# Shaping a nanobody against prophage pi2 protein 38

The surface our nanobody covers is a sheet of strands bordered by loops, where aromatic and aliphatic side chains lie among charged ones. It belongs to prophage pi2 protein 38 from Clostridia, possibly to just one domain of it.

Target sequence: MTQPEFYNLIQSAGYPVVYHSFKASEEDPTKPPYIIYLITGSNNIGADNKVKVKINKYRVELYTSKKDLEAEQSLENVFDNASIFYDKVEVYIDTESMLQIIYEVEI

Starting nanobody: QVQLVESGGGLVQAGGSLRLSCAASGYTSSILEMGWFRQAPGKEREGVAAMYAVDGLTLYADSVKGRFTISRDKGKNTVYLQMDSLKPEDTATYYCAARVFKSDGRLSIQWGQGTQVTVSS

Predicted structure:
Amino acid sequence: MTQPEFYNLIQSAGYPVVYHSFKASEEDPTKPPYIIYLITGSNNIGADNKVKVKINKYRVELYTSKKDLEAEQSLENVFDNASIFYDKVEVYIDTESMLQIIYEVEI
Amino acid sequence: QVQLVESGGGLVQAGGSLRLSCAASGYTSSILEMGWFRQAPGKEREGVAAMYAVDGLTLYADSVKGRFTISRDKGKNTVYLQMDSLKPEDTATYYCAARVFKSDGRLSIQWGQGTQVTVSS
């Protein structure tokens, strides 16, 4: 799935979505919940000018100001409804009771 | 507030190596990732390498893949940039950067002062 297609997909969870970029030079004014995503790699079949199947590795990061089951469920419903397999890791940021929830997705 | 201090810049011949260090201090538990940007005269500041705090995932710009390696000191808030096979186009001011979590949940980038790297032919 292309990056623009994936952006549109995860945007449907109903929270602000920003692509992680080395060239992001400005402070992000967005408050939780928000989503940051990036491409971490690709696994293309047929590695020629006409790739038959293009599989990208995405990291999707959900940030919440506390444990927020509604925000998590909204994003996971997007993945489930699209039949997307994901790995999930939850990380507590010990200041301000913030959570970083990391989803690893190949599509 | 997070403070970042770079060191290790200098003059090196093309094909040579240099190692940059960046030490973080202050409210370091707010750091989500640390990395390096560079800026050559007349160009925009560009990302070079980054490392996630949570799991150590590394990211590299295409122009430096295979030549540069980001690493960190275990148990410390210090990251390193090992720069091998240096080219004149690597000449720039190199900035340490940290993406930090603010108390209101917003993200911001904290910058170091920069260290000059000059690669001569």

Every structure and binding verdict here comes from computation, not experiment. Numbering runs sequentially along each chain, not by an antibody scheme. Mutations are always in the binder, and each mutant is built from, and compared with, the best design so far, our baseline.

## Glu33→Asp, Leu107→Phe

Glu33 in CDR1 packs and hydrogen-bonds with target His20, while Leu107 in CDR3 rests on target Tyr34. Do we predict a worse binder after shortening one and enlarging the other?

Yes, it is worse. Phe107 adds target Asp28 and Ile36, but Asp33 keeps only the hydrogen bond. The lost packing may outweigh the gain.

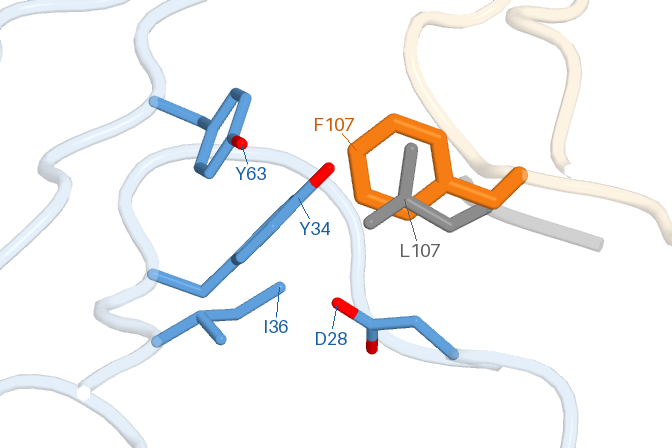
Leu107→Phe near target Asp28, Tyr34, Ile36 and Tyr63, with the old side chain gray, the new one orange and the target's residues blue. Throughout, dashed lines are the polar contacts of just the one model drawn; only those that persist from model to model count as bonds in the text.

## Leu32→Glu, Ala50→Leu, Leu57→Asn, Arg106→Leu

Leu32 touches target Tyr63, and Arg106 target Pro29 and Lys31. In CDR2, Ala50 grazes target Phe22 and Leu57 lies against target Arg59. Would you expect these mutations to loosen the hold?

Yes, the predicted hold is far looser. No reliable pose emerges, so we cannot single out a cause.

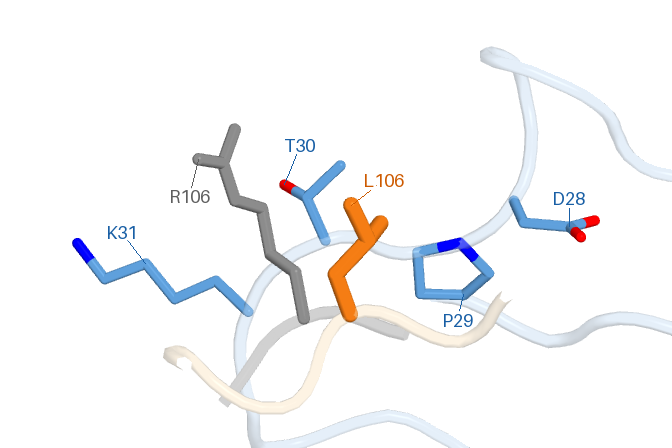
Arg106→Leu beside target Asp28, Pro29, Thr30 and Lys31.

## Tyr27→Phe, Leu32→Asn, Ala50→Asp, Asp55→Phe

Tyr27 and Ala50 skim target Thr95 and Phe22, Leu32 meets target Tyr63, and Asp55 forms a salt bridge with target Arg59. Should this mutant bind worse than the baseline?

Yes, far worse in the prediction, with no dependable pose. Removing a salt bridge and placing a charge beside Phe22 are both plausible costs.

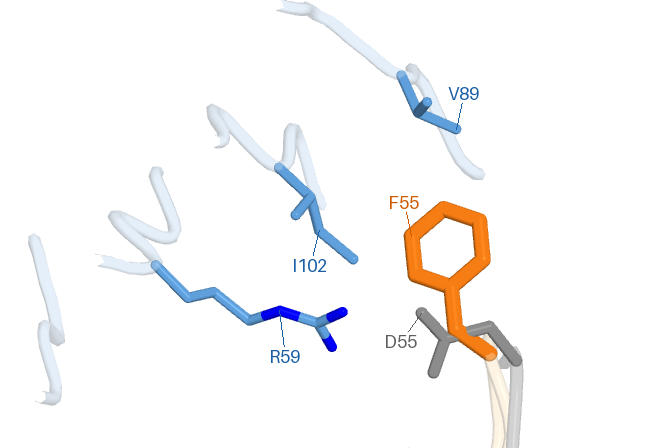
Asp55→Phe, laid onto the earlier design's pose, near target Arg59, Val89 and Ile102.

## Ser30→Arg, Leu107→Met

Ser30 in CDR1 has no steady partner, and Leu107 touches target Tyr34. Is the binder worse with longer side chains here?

No, it is predicted to bind better and becomes the baseline. Arg30 forms a salt bridge with target Asp94, while flexible Met107 spreads across target Tyr34, Ile36 and Tyr63. Either gain could explain the result.

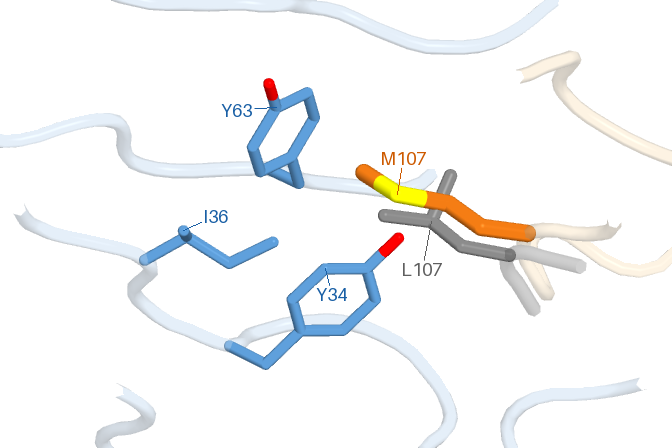
Leu107→Met among target Tyr34, Ile36 and Tyr63.

## Leu32→Ile, Val54→Gln, Asp55→Ser, Leu57→Phe

Leu32 now contacts target Tyr63 and Ile93, Val54 sits on target Val91, and Asp55 and Leu57 both engage target Arg59. Would you expect the grip to weaken?

Yes, the modelled grip weakens greatly, and placement becomes uncertain. Perhaps CDR2 cannot lose both its hydrophobic valine and its salt bridge.

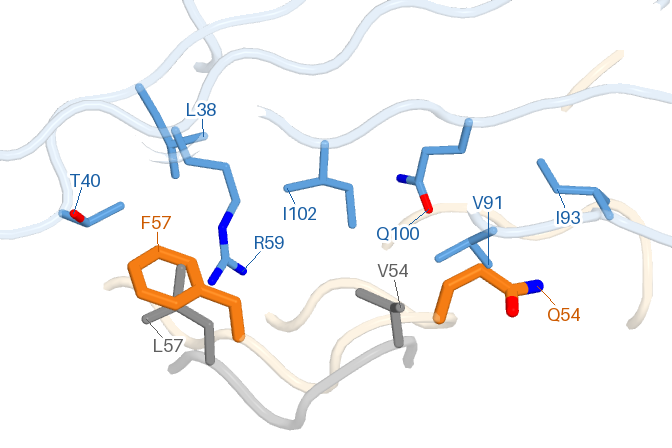
Val54→Gln and Leu57→Phe near target Leu38, Thr40, Arg59 and Val91.

## Val54→Trp, Arg99→His

Val54 covers target Val91, and Arg99 in CDR3 hydrogen-bonds to the backbone of target Ser21. Should two rings here give poorer binding?

Yes, computed binding is poorer. Trp54 reaches target Val89, Val91 and Ile102, but His99 finds no steady partner, and binder Met107 leaves target Ile36 and Tyr63. Histidine may be too short to replace arginine.

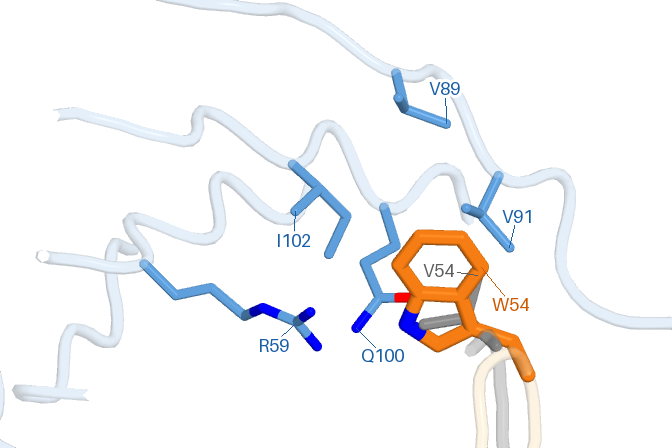
Val54→Trp beside target Val89, Val91 and Ile102.

## Asp55→Ser, Phe101→Lys, Gly105→Trp, Ile109→Ser

Asp55 pairs with target Arg59. In CDR3, Phe101 covers target Tyr63, Ile93 and Met98, Gly105's backbone hydrogen-bonds to target Tyr34, and Ile109 brushes target Lys23. Is this combination a worse binder?

Yes, it is predicted to be far worse and lacks a credible pose. Lysine on a hydrophobic patch and bulk in place of glycine are both suspects.

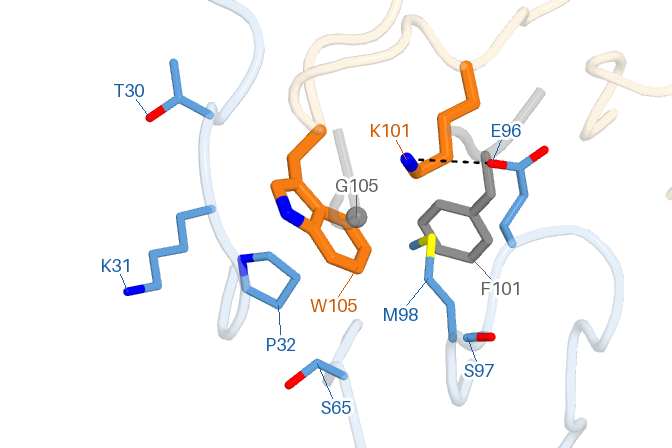
Gly105→Trp and Phe101→Lys near target Thr30, Lys31, Pro32 and Met98.

## Glu33→Thr, Leu59→Ser

Glu33 holds target His20, and Leu59 in CDR2 nestles against target His20, Phe22 and Leu38. Would you expect smaller residues to loosen the hold?

Yes, the computed hold is much looser, with no settled pose. Both mutations probably withdraw support from the patch around His20.

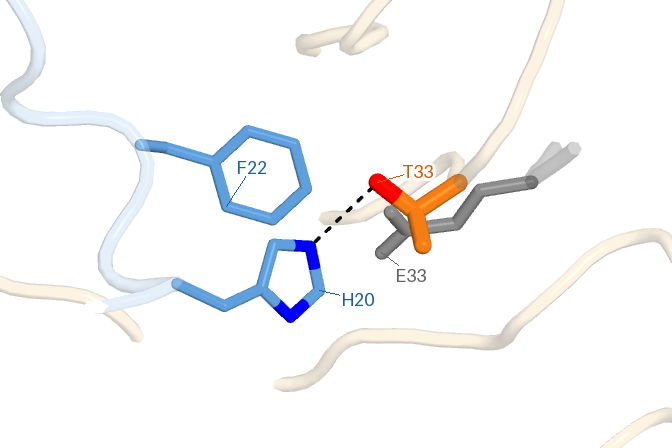
Glu33→Thr beside target His20 and Phe22.

## Tyr52→Arg, Met107→Leu

Tyr52 in CDR2 lies against target Arg59 and Glu61, hydrogen-bonding to the latter. Met107 spans target Tyr34, Ile36 and Tyr63. Should this mutant fall below the baseline?

Yes, predicted binding falls far below, without a trustworthy pose. Leu107 was tolerated at the start, so suspicion rests on Arg52, which would put a positive charge near target Arg59.

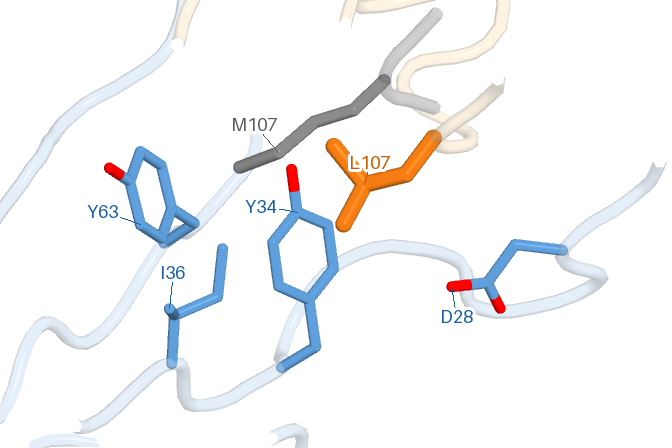
Met107→Leu near target Asp28, Tyr34, Ile36 and Tyr63.

## Leu32→Asn, Ile109→Leu

Leu32 leans on target Tyr63 and Ile93, while Ile109 hardly reaches target Lys23. Is the binder worse after these swaps?

No, it binds better in the model, and we carry both forward. Asn32 hydrogen-bonds to target Tyr63 and Gln100, suggesting that this site suits an amide. Leu109 meets target Ala24, and framework Gly47 gains a backbone hydrogen bond with target Phe22, although Met107 loses target Ile36. Asn32's earlier setback may therefore have come from its companion mutations.

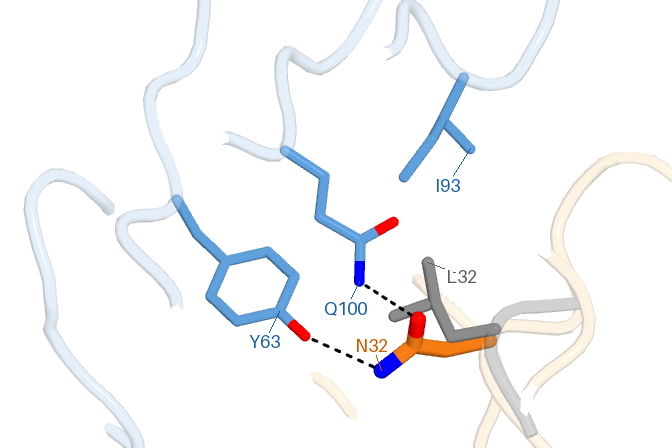
Leu32→Asn among target Tyr63, Ile93 and Gln100.

## Ser29→Asn, Phe101→Val, Lys102→Arg, Met107→Arg

Ser29 hydrogen-bonds to target Asp94, and Lys102 pairs with target Asp28. Phe101 and Met107 share target Tyr63 alongside their other hydrophobic contacts. Would you expect a looser hold?

Yes, the predicted hold loosens. Asn29 keeps Asp94, Arg102 switches to target Glu27, and Arg107 gains a backbone bond with Asp28. However, Val101 loses Tyr63 and Arg107 loses target Tyr34, so reduced aromatic packing may be the cost.

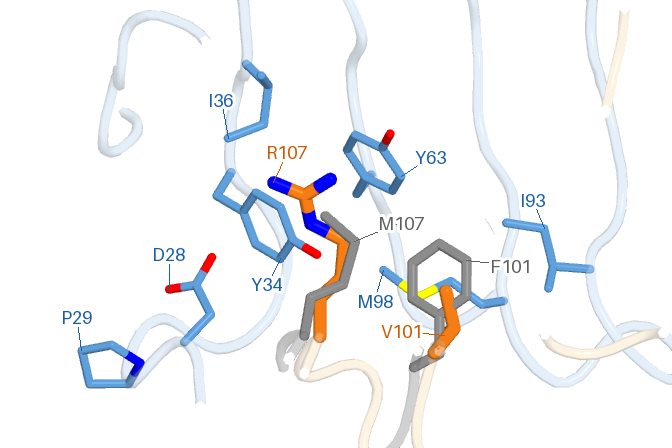
Met107→Arg and Phe101→Val near target Asp28, Tyr34, Tyr63, Ile93 and Met98.

## Ser29→Ile, Ala50→Thr, Met107→Leu, Leu109→Phe

Ser29 bonds to target Asp94, Ala50 grazes target Phe22, Met107 contacts target Tyr34 and Tyr63, and Leu109 touches target Ala24. Should this mutant bind worse?

No, it should bind better, by prediction, and is our new baseline. Ile29 packs against Asp94, and Thr50 against Phe22, perhaps filling space that alanine left. Leu107 and Phe109 make only glancing contacts, so the interface explains this gain only partly.

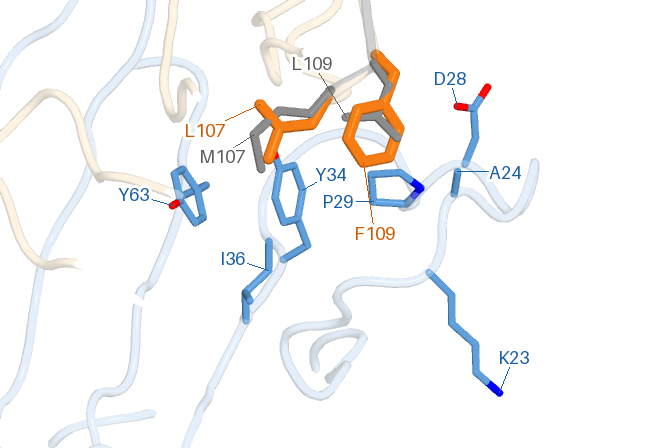
Met107→Leu and Leu109→Phe near target Lys23, Ala24, Tyr34 and Ile36.

## Asn32→Arg, Arg106→Val

Asn32 bonds to target Tyr63 and Gln100. Arg106 pairs with target Asp28 and lies along target Thr30 and Lys31. Does moving the arginine make a worse binder?

Yes, modelled binding is worse. Arg32 gains a salt bridge with target Glu61 and keeps Tyr63, but loses Gln100. Val106 touches target Pro29 and Lys31 but cannot pair with Asp28. The new bridge apparently fails to repay these losses.

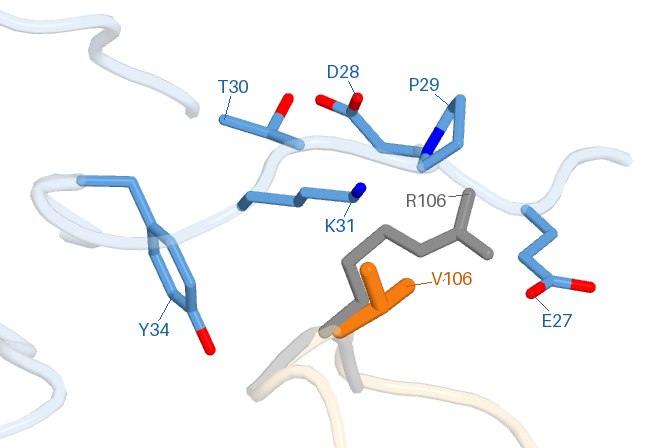
Arg106→Val beside target Asp28, Pro29, Thr30 and Lys31.

## Tyr52→Leu, Leu59→Gly

Tyr52 engages target Arg59 and Glu61, and Leu59 fills the space by target His20, Phe22 and Leu38. Would you expect trimming them to weaken the grip?

Yes, the predicted grip is far weaker, and no convincing pose remains. This echoes earlier mutants at both positions, though neither is ever changed alone.

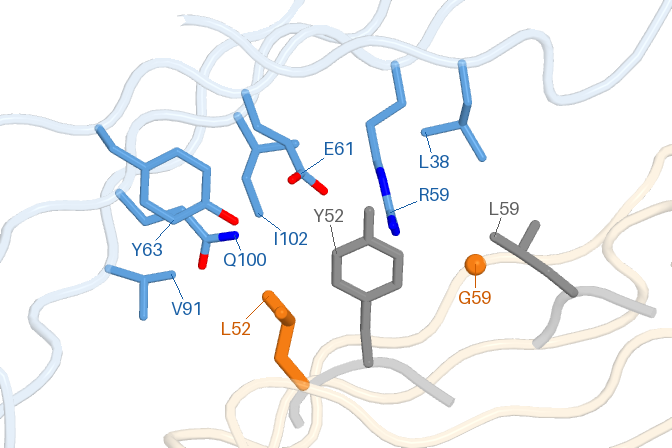
Tyr52→Leu and Leu59→Gly near target Leu38, Arg59, Glu61 and Tyr63.

## Asn32→Asp, Asp104→Glu

Asn32 bonds to target Tyr63 and Gln100, while Asp104 in CDR3 touches target Lys31. Should these similarly shaped replacements bind worse?

Yes, far worse in the computation. Glu104 gains a salt bridge with Lys31, and Asp32 keeps its hydrogen bonds, but its charge sits near target Glu61. Repulsion is a likely cost, even though binder Arg99 now pairs with Glu61. Binder Ile29 and Arg30 also stop packing against target Asp94.

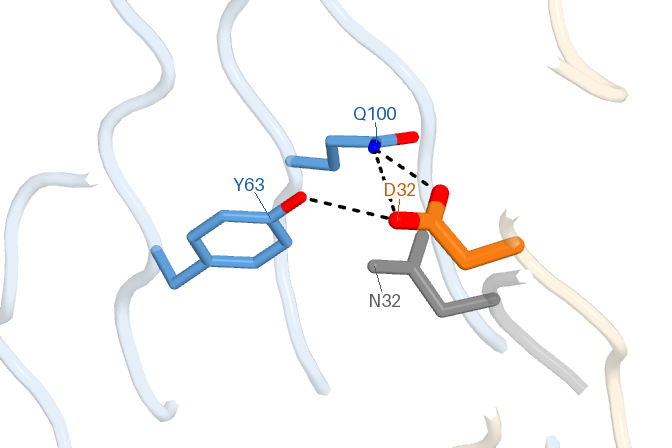
Asn32→Asp beside target Tyr63 and Gln100.

## Asn32→Leu, Lys102→Leu

Asn32 has the same polar partners, and Lys102 now only skims target Asp28. Is the binder worse with leucine at both?

Yes, it is predicted to be worse. Leu32 trades hydrogen bonds for packing on target Tyr63 and Ile93, while Leu102 has no steady contact. Packing on target Asp94 and the bond to target Ser21 also lapse. Since Lys102 touched so little, losing the amide is the likelier cause.

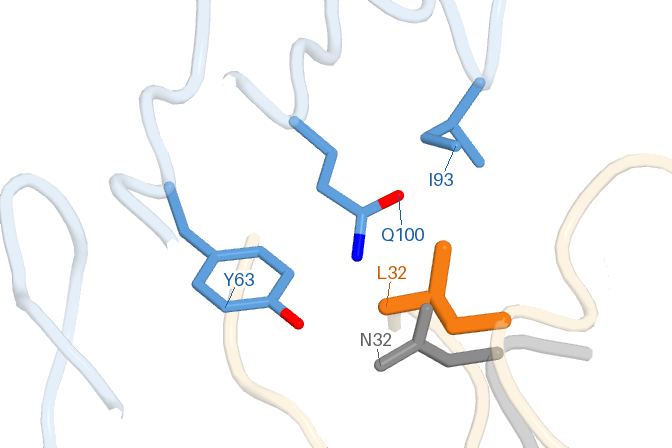
Asn32→Leu among target Tyr63, Ile93 and Gln100.

## Arg30→Ser, Asn32→Leu, Thr50→Ala, Phe109→Leu

Arg30 pairs with target Asp94, Asn32 bonds to target Tyr63 and Gln100, Thr50 meets target Phe22, and Phe109 brushes target Lys23 and Ala24. Would you expect restoring earlier residues to loosen the hold?

Yes, the modelled hold loosens greatly. Leu109 regains Ala24, but Ser30 has no steady partner, Leu32 only packs on Tyr63, and Ala50 scarcely reaches Phe22. The losses probably add up.

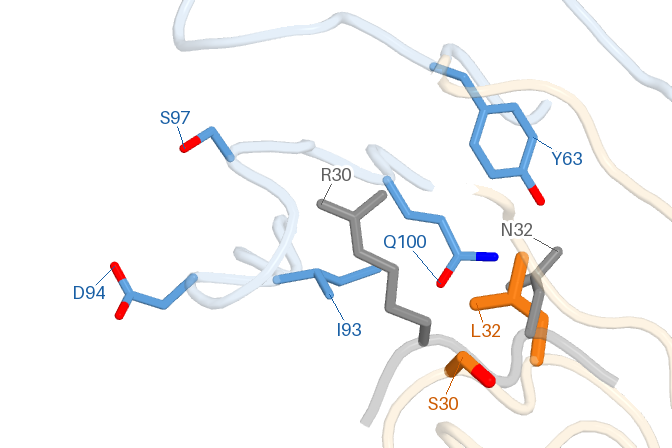
Asn32→Leu and Arg30→Ser near target Tyr63, Asp94 and Gln100.

## Arg30→Ser, Arg99→Tyr

Arg30 holds target Asp94, and Arg99 reaches the backbone of target Ser21. Should the mutant bind worse without these arginines?

Yes, predicted binding is worse. Ser30 and Tyr99 merely graze target Glu96 and Asp28, respectively. Binder Leu107 gains target Tyr63, but this seems too little to replace the lost polar links.

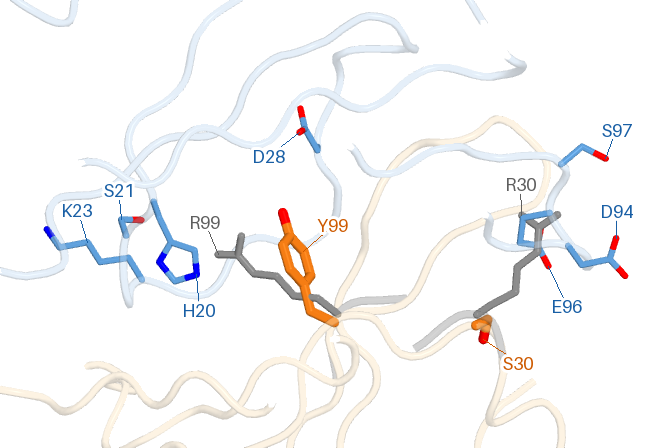
Arg99→Tyr and Arg30→Ser near target Ser21, Asp28, Asp94 and Glu96.

## The resulting design and the target's preferences

The best design carries Ser29→Ile, Ser30→Arg, Leu32→Asn, Ala50→Thr and Ile109→Phe. It is predicted to bind far better than the start, with a confidently modelled interface.

Final nanobody: QVQLVESGGGLVQAGGSLRLSCAASGYTIRINEMGWFRQAPGKEREGVATMYAVDGLTLYADSVKGRFTISRDKGKNTVYLQMDSLKPEDTATYYCAARVFKSDGRLSFQWGQGTQVTVSS

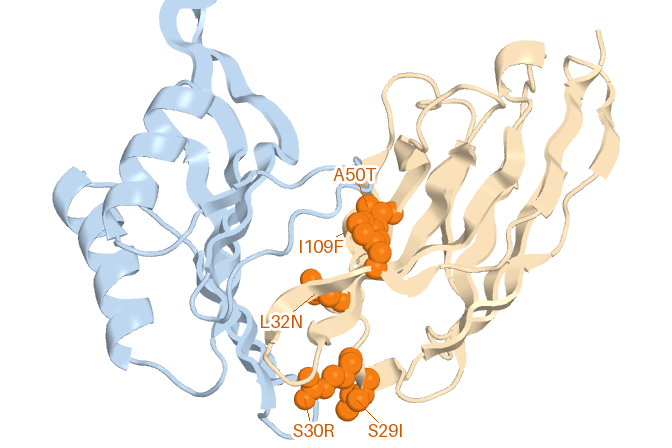
The whole final complex, with the target pale blue, the binder pale orange and side chains that differ from the start as orange spheres.

What does this target want? Because mutations came in groups, each preference is an inference. In CDR1, the predictions favor arginine at 30 for target Asp94, a neutral amide at 32 for target Tyr63 and Gln100, and glutamate at 33 for target His20.

In CDR2, they favor Thr50 and Leu59 around target Phe22, which framework Phe37 and Gly47 also engage. Tyr52 and Asp55 complement target Glu61 and Arg59. In CDR3, they favor Arg99 for the backbone of target Ser21, aromatic Phe101 over target Tyr63, Ile93 and Met98, Gly105 beside target Tyr34, and Arg106 for target Asp28. Position 107 accepts leucine or methionine.

The predictions argue against charge at 32, especially an acid near target Glu61, against shrinking 33, 59 or 101, and against replacing Tyr52 or Asp55. They also warn against buying a new contact at the price of an established one.